Editing a minibinder against PTS sugar transporter subunit IIA

Our target is PTS sugar transporter subunit IIA from an uncultured Mitsuokella species: MNGLLKGLNNYFYRKSHQMKINSRQSPSDSLLKYVTYCSNAIPVNQHQEKPAWQQAIQYACQPLLQGHFIVQSYIDRIIALLSRYGDYMILGKGVLLAQAKTKDGVLASSVALTLFRDPITMQSGKEIRCIICLAPQNQHDHLDFLALLLQKLNDAEWCKTLFNRSSQNELESFIWQSMDNS

We start from this 70-residue minibinder: MSLTREEVRERIRELAEEAVRRLKERGYSGDEVAEGAKLKVEIRSIGLIAEYGPNAVPAVREAIDELLSR

Here is the predicted structure of the unmutated complex.
Amino acid sequence: MNGLLKGLNNYFYRKSHQMKINSRQSPSDSLLKYVTYCSNAIPVNQHQEKPAWQQAIQYACQPLLQGHFIVQSYIDRIIALLSRYGDYMILGKGVLLAQAKTKDGVLASSVALTLFRDPITMQSGKEIRCIICLAPQNQHDHLDFLALLLQKLNDAEWCKTLFNRSSQNELESFIWQSMDNS
Amino acid sequence: MSLTREEVRERIRELAEEAVRRLKERGYSGDEVAEGAKLKVEIRSIGLIAEYGPNAVPAVREAIDELLSR
Repeated sequence: MNGLLKGLNNYFYRKSHQMKINSRQSPSDSLLKYVTYCSNAIPVNQHQEKPAWQQAIQYACQPLLQGHFIVQSYIDRIIALLSRYGDYMILGKGVLLAQAKTKDGVLASSVALTLFRDPITMQSGKEIRCIICLAPQNQHDHLDFLALLLQKLNDAEWCKTLFNRSSQNELESFIWQSMDNS
Repeated sequence: MSLTREEVRERIRELAEEAVRRLKERGYSGDEVAEGAKLKVEIRSIGLIAEYGPNAVPAVREAIDELLSR
């Protein structure tokens, strides 16, 4: 688990550094592994009878699953927790922090951020446009990253700019630039 | 002026009491309240960092450690 995944993280750092040697890109040790723009109003698989919000959670966590940072049981547990305990994962301003426990299926510490063009309506009726899938290997490693992100999310102008992104490239540029300006 | 370590711990206790109260209001009892309260506090305590800035991170870490260690 640790050696291979650590090597992949170092690989991403080196690629980022090589491509932007004159920029202040985040190092490959960054917990934020994937940024995704979803232009669909409803996630794929309309033939499945699952509510749209469950499909949105699966979609937002999928990059970490495909990258071998989590297993499917982690996503299933997040959905179960939201179904059982309600909207406590909603941080406000249209942002949901999707998290379960390490033992539920985390293989390596990681984060994925997904911005939805069209709002997702949760069971409570609250609308979200951003899902942050958080997979911590322990209970503190993510706090430094979240501190930075949550300060940005608490900034109304930053949120307005975030929600005005309209493509994958715009979103990636905005997020990576924001994380370098700490 | 930043929050003291004890002020953060008090805020986290308040979050825990609120979480228990709200879960009981929704009809949960026993282990469901304990499990749900810990989950809610863990995520809600991150809000203290948003409110008071990254200087609160060490105190929040300590308070979460104490809560989760029983």

Every structure and binding outcome here is computed, and none is measured.

At one end of the site, the binder's second helix lies against target L81, Y88 and M89, with salt bridges to R77 and R84. It continues across target L146, A147 and L150, while the third helix meets H140, L143 and D144. Each design edits the best binder so far, which we call the template.

We begin with I49E, replacing an isoleucine that rests on target A147. The prediction, with the template as reference: far worse. No reliable pose emerges, plausibly because a carboxylate is costly to bury against a nonpolar patch.

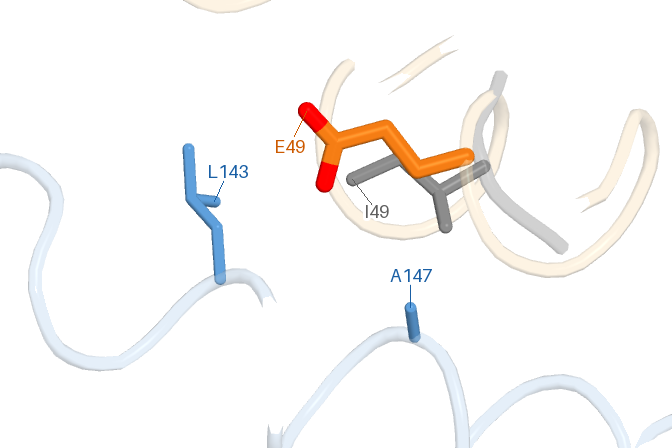
I49E laid onto the earlier pose by target L143 and A147, with the old side chain gray, the new orange and target residues blue. Dashes in these pictures mark polar contacts in a single prediction; a bond that most other predictions lack is treated as absent in the text.

Next is I64R, where the isoleucine only grazes target Q139. Compared with the template, this binder shows a predicted gain in affinity. The arginine hydrogen-bonds to Q139, backbone included, so its reach and polar tip probably suit this loop. We keep I64R.

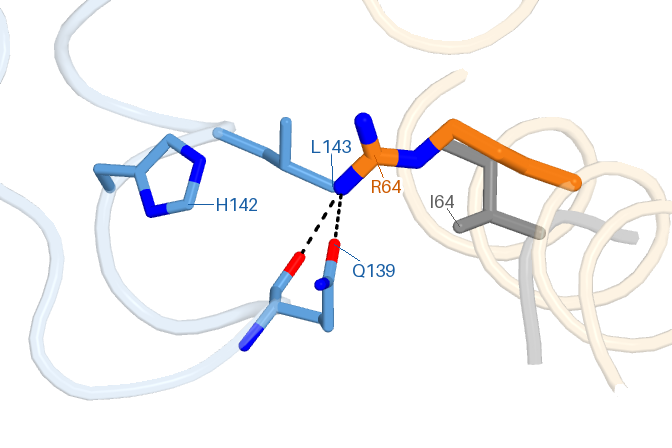
I64R beside target Q139, H142 and L143.

E32Q+R64A changes that arginine and a glutamate paired with target R84. Under these edits, predicted affinity drops sharply. Binder Q32 only brushes target R84 and Y85, and A64 has no lasting contact. Either lost polar link could be responsible.

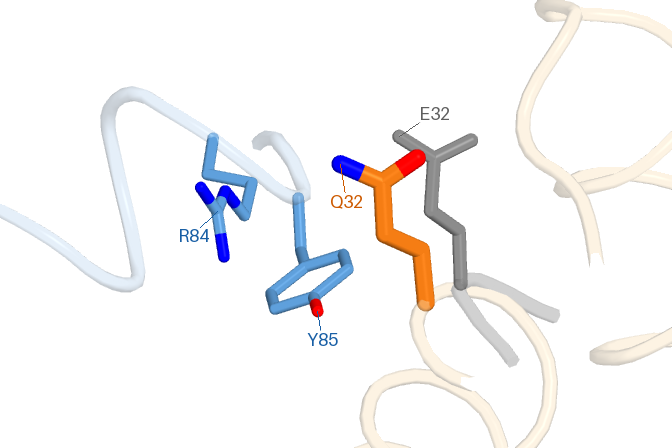
E32Q beside target R84 and Y85.

I46V+R70Y trims an isoleucine touching target L97, L143 and L146, and replaces a terminal arginine with no regular partner. Against the template, the pair likely wins on binding. The valine retains L97 and L146, and the tyrosine finds no stable contact here, so the contacts leave the gain unexplained. Both edits carry forward.

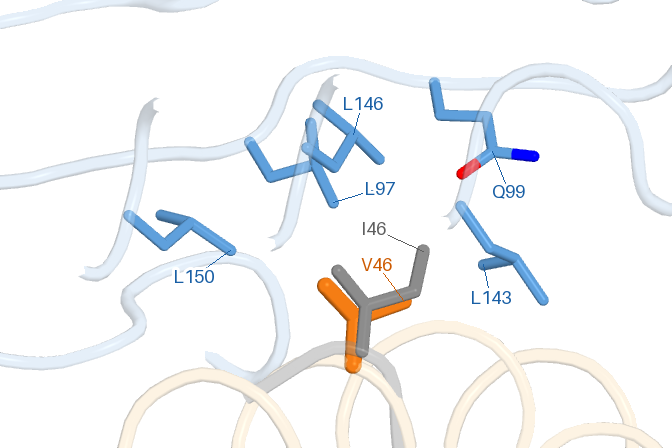
I46V among target L97, L143 and L146.

I43Y enlarges a residue nestled against target Y88, M89, L97 and Q99. Versus the template, the forecast is much weaker binding. The tyrosine reaches target L91 and hydrogen-bonds to the backbone of L97 and Q99, but binder L23, Y28 and L39 each lose packing. Fitting the ring may disturb the wider interface.

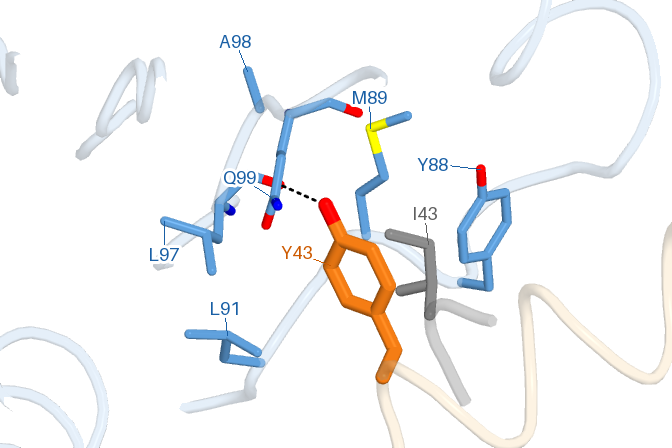
I43Y among target Y88, M89, L91, L97 and Q99.

Y28R+I43M changes the same isoleucine, plus a tyrosine lying on target R84 and Y85. With this pair, modelled binding is far worse. Binder R28 keeps a hydrogen bond to the R84 backbone but loses the ring's packing, and the methionine trades target Q99 for L91. We cannot separate their effects.

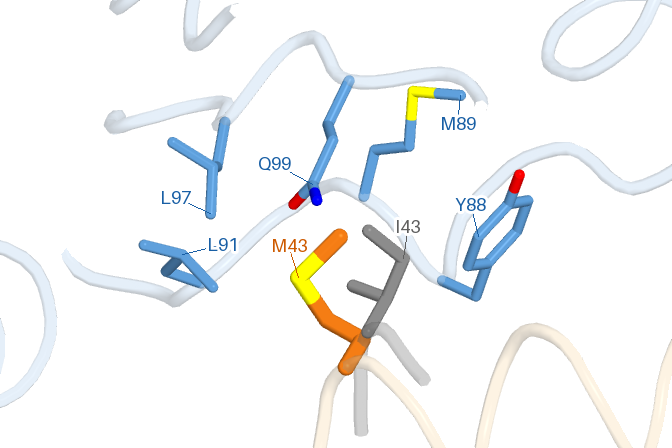
I43M among target Y88, M89, L91, L97 and Q99.

R61H replaces an arginine that lies along target H140 and L143 and pairs with D144. The computed verdict against the template: far worse. The binder has no dependable pose, perhaps because the shorter, mostly neutral histidine cannot span this patch.

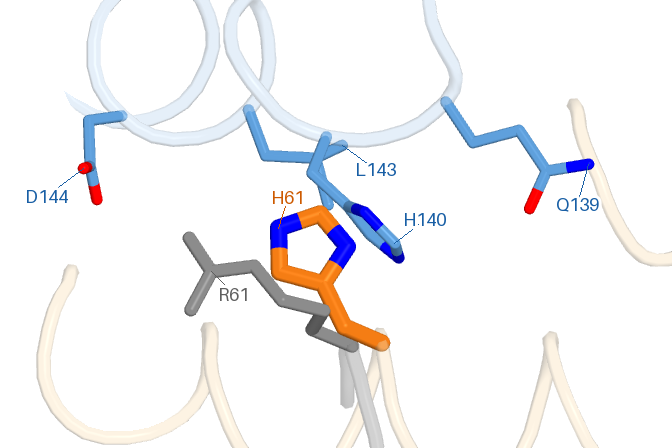
R61H laid onto the earlier pose, near target H140, L143 and D144.

K40N shortens a lysine that leans on target Y88. Relative to the template, this binder shows a predicted loss of affinity. Asparagine still touches Y88, though it may cover the ring less well, and binder L39 loses target K101.

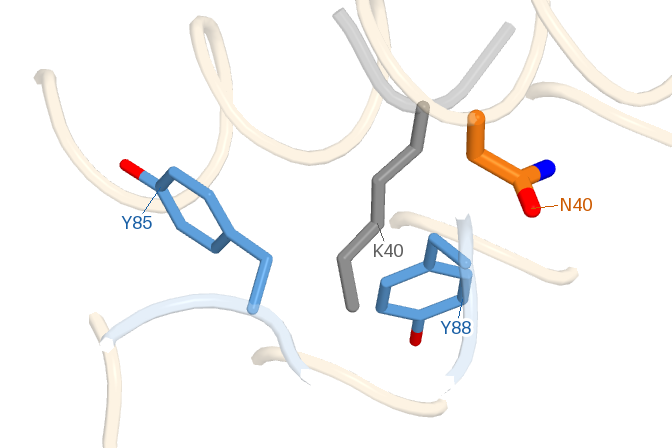
K40N beside target Y85 and Y88.

L39K+K40Y changes that lysine and a leucine touching target L81, Y85 and K101. Under these edits, expected affinity goes down. Both new side chains touch target Y88, but binder K39 sits near the positive target R77. Repulsion may contribute, despite a new salt bridge from binder R22 to target D87.

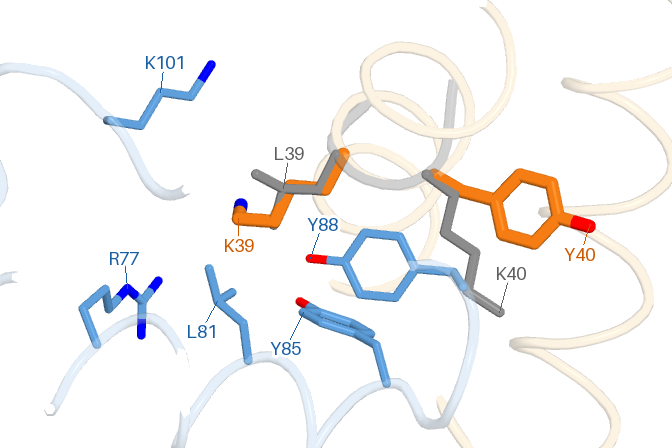
L39K+K40Y near target R77, L81, Y85 and Y88.

R64A+D65E alters the residues that hydrogen-bond to target Q139 and H140, respectively. Against the template, it likely loses on binding by a wide margin. The glutamate preserves the H140 contacts, while the alanine gives up the Q139 backbone bond. Both designs with R64A fare badly, which points to the arginine, although neither isolates it.

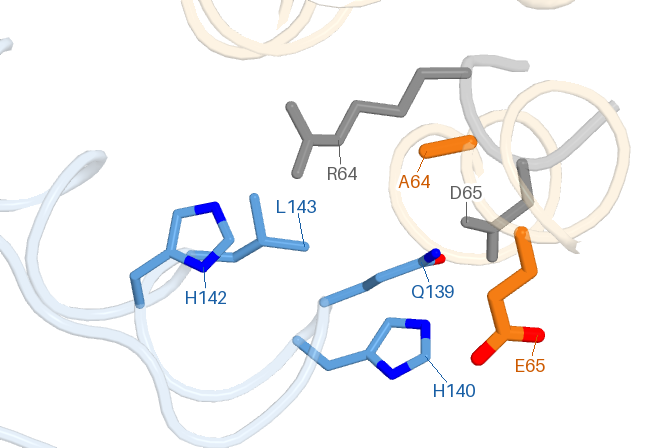
R64A+D65E near target Q139, H140 and L143.

I43P returns to the isoleucine on target Y88, M89, L97 and Q99. Versus the template, predicted binding is much weaker. The pose shifts, leaving proline against target L91 and L97. Proline lacks a backbone NH and probably distorts the second helix.

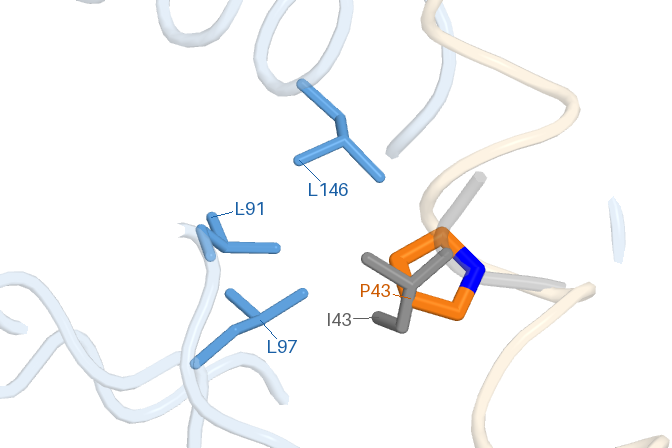
I43P near target L91, L97 and L146, with the old binder laid onto the new pose.

K40Y+G47F replaces the lysine on target Y88 and a glycine that skims target L91. With these edits, computed binding is far worse. The tyrosine keeps Y88 and the phenylalanine meets target L91 and L150, but binder I43 loses Y88 and L97. The added bulk may prop the helix away.

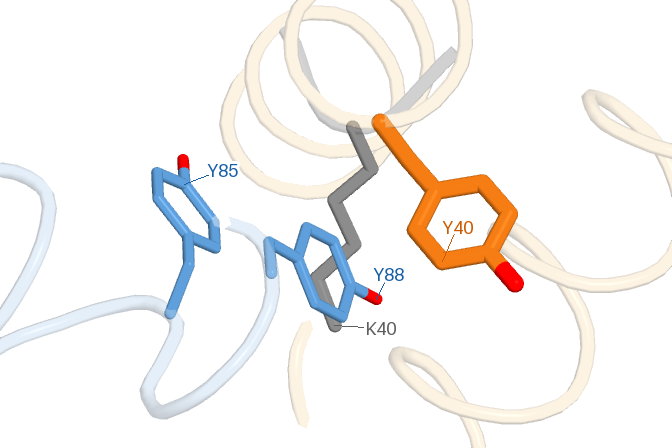
K40Y beside target Y85 and Y88.

R61H+R64S replaces the arginines that together contact target Q139, H140, L143 and D144. The prediction relative to the template: far worse. No trustworthy pose appears, as with R61H alone, so we learn little about the serine.

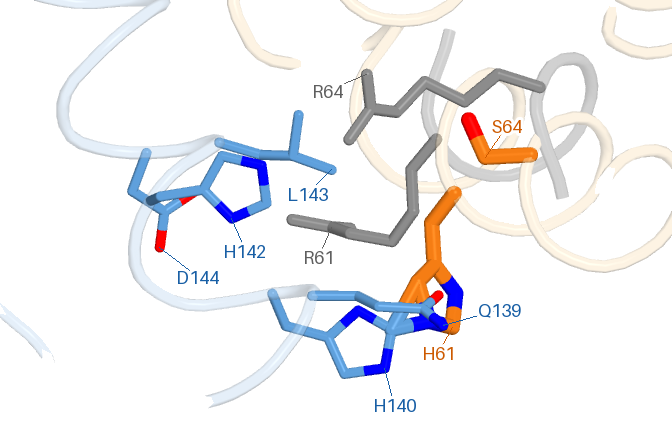
R61H+R64S near target Q139, H140, L143 and D144.

E42L+R61A changes a glutamate hydrogen-bonded to target Q99 and the arginine paired with D144. Compared with the template, the binder shows a modelled loss of affinity. Both links vanish, with leucine just reaching target Q139 and alanine grazing H140 and L143. The setback is milder than with R61H, so lost charge may not be histidine's only problem.

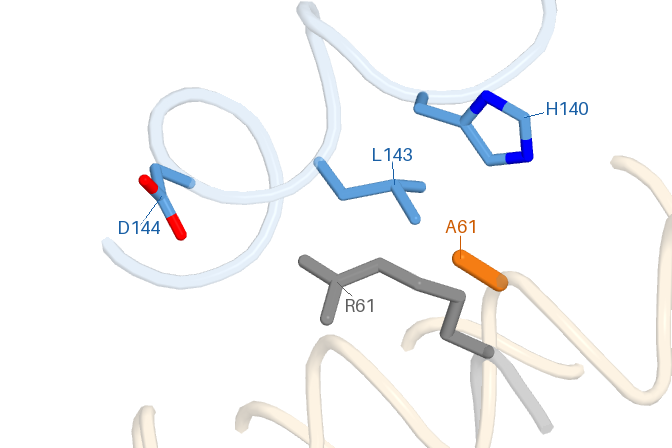
R61A beside target H140, L143 and D144.

I43V+I49M edits two isoleucines, the first on target Y88, M89, L97 and Q99, the second on L143 and A147. Under this pair, predicted affinity goes up. Valine retains only Y88 and methionine only L143, so the contacts do not explain the gain, and neither edit can claim it alone. Both join the template.

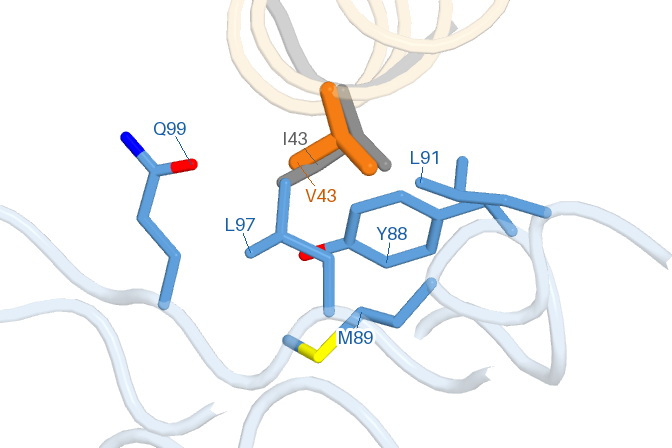
I43V among target Y88, M89, L97 and Q99.

G47R replaces the glycine lightly touching target L91. Against the template, it likely loses heavily on binding. There is no convincing pose. Together with the design containing G47F, this suggests little room for a large side chain.

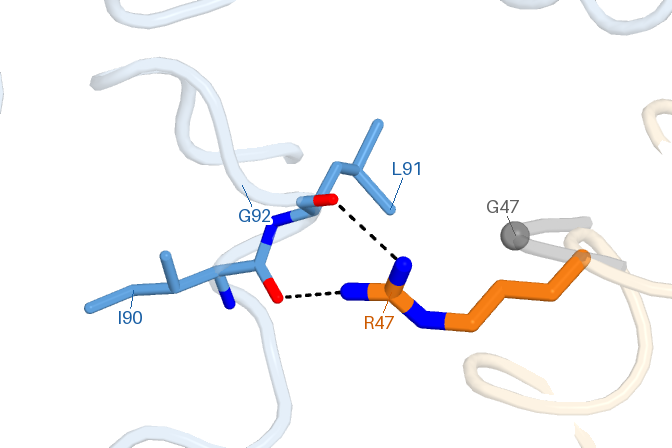
G47R beside target I90, L91 and G92.

P54L replaces a third-helix proline resting on target Q151. Versus the template, predicted binding is about equivalent. Leucine contacts target D144, A147 and L148, but losses elsewhere, including the salt bridge from binder E35 to target R77, may offset that. The template stays.

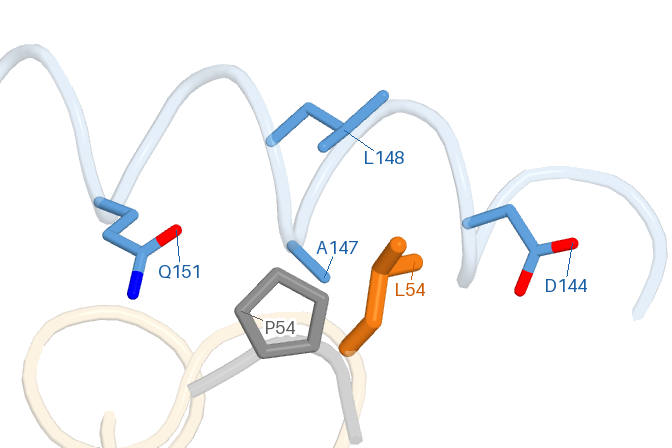
P54L among target D144, A147, L148 and Q151.

The best design carries I43V+I46V+I49M+I64R+R70Y and is predicted to bind far better than the start, with a confidently modelled interface: MSLTREEVRERIRELAEEAVRRLKERGYSGDEVAEGAKLKVEVRSVGLMAEYGPNAVPAVREARDELLSY

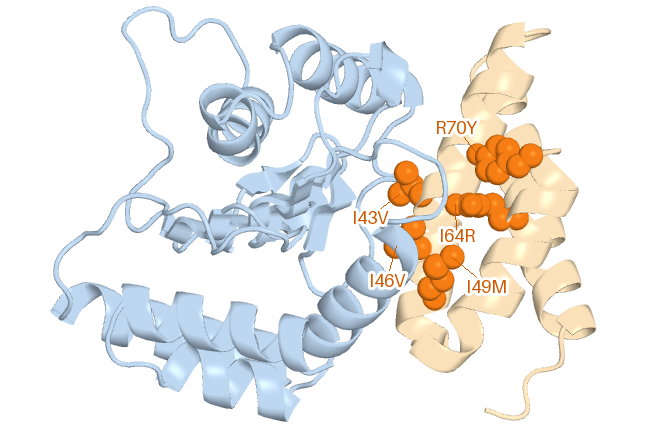
The final complex, with the target pale blue, the binder pale orange and side chains that differ from the start as orange spheres.

So what does this target want? Along the binder's second helix, the predictions favor modest nonpolar side chains: leucine at 39 on target Y85, a compact beta-branched residue at 43 on Y88, valine at 46 on L97 and L146, and methionine or isoleucine at 49 on L143. They also favor keeping lysine at 40 against target Y88, and glycine at 47.

Around that core, they favor arginine at 61 across target H140 and L143, and at 64 reaching the Q139 backbone, the one gain traced to a single edit. The best model also places binder Y28 on target R84 and Y70 on Q139, and pairs binder E35 and E42 with target R77 and K101, though none of these is tested alone.

The predictions argue against charge at 39 or 49, bulk at 43 or 47, proline at 43, and shortening the arginines at 61 and 64. They also caution us that new contacts at an edited residue can come at the expense of the rest of the interface.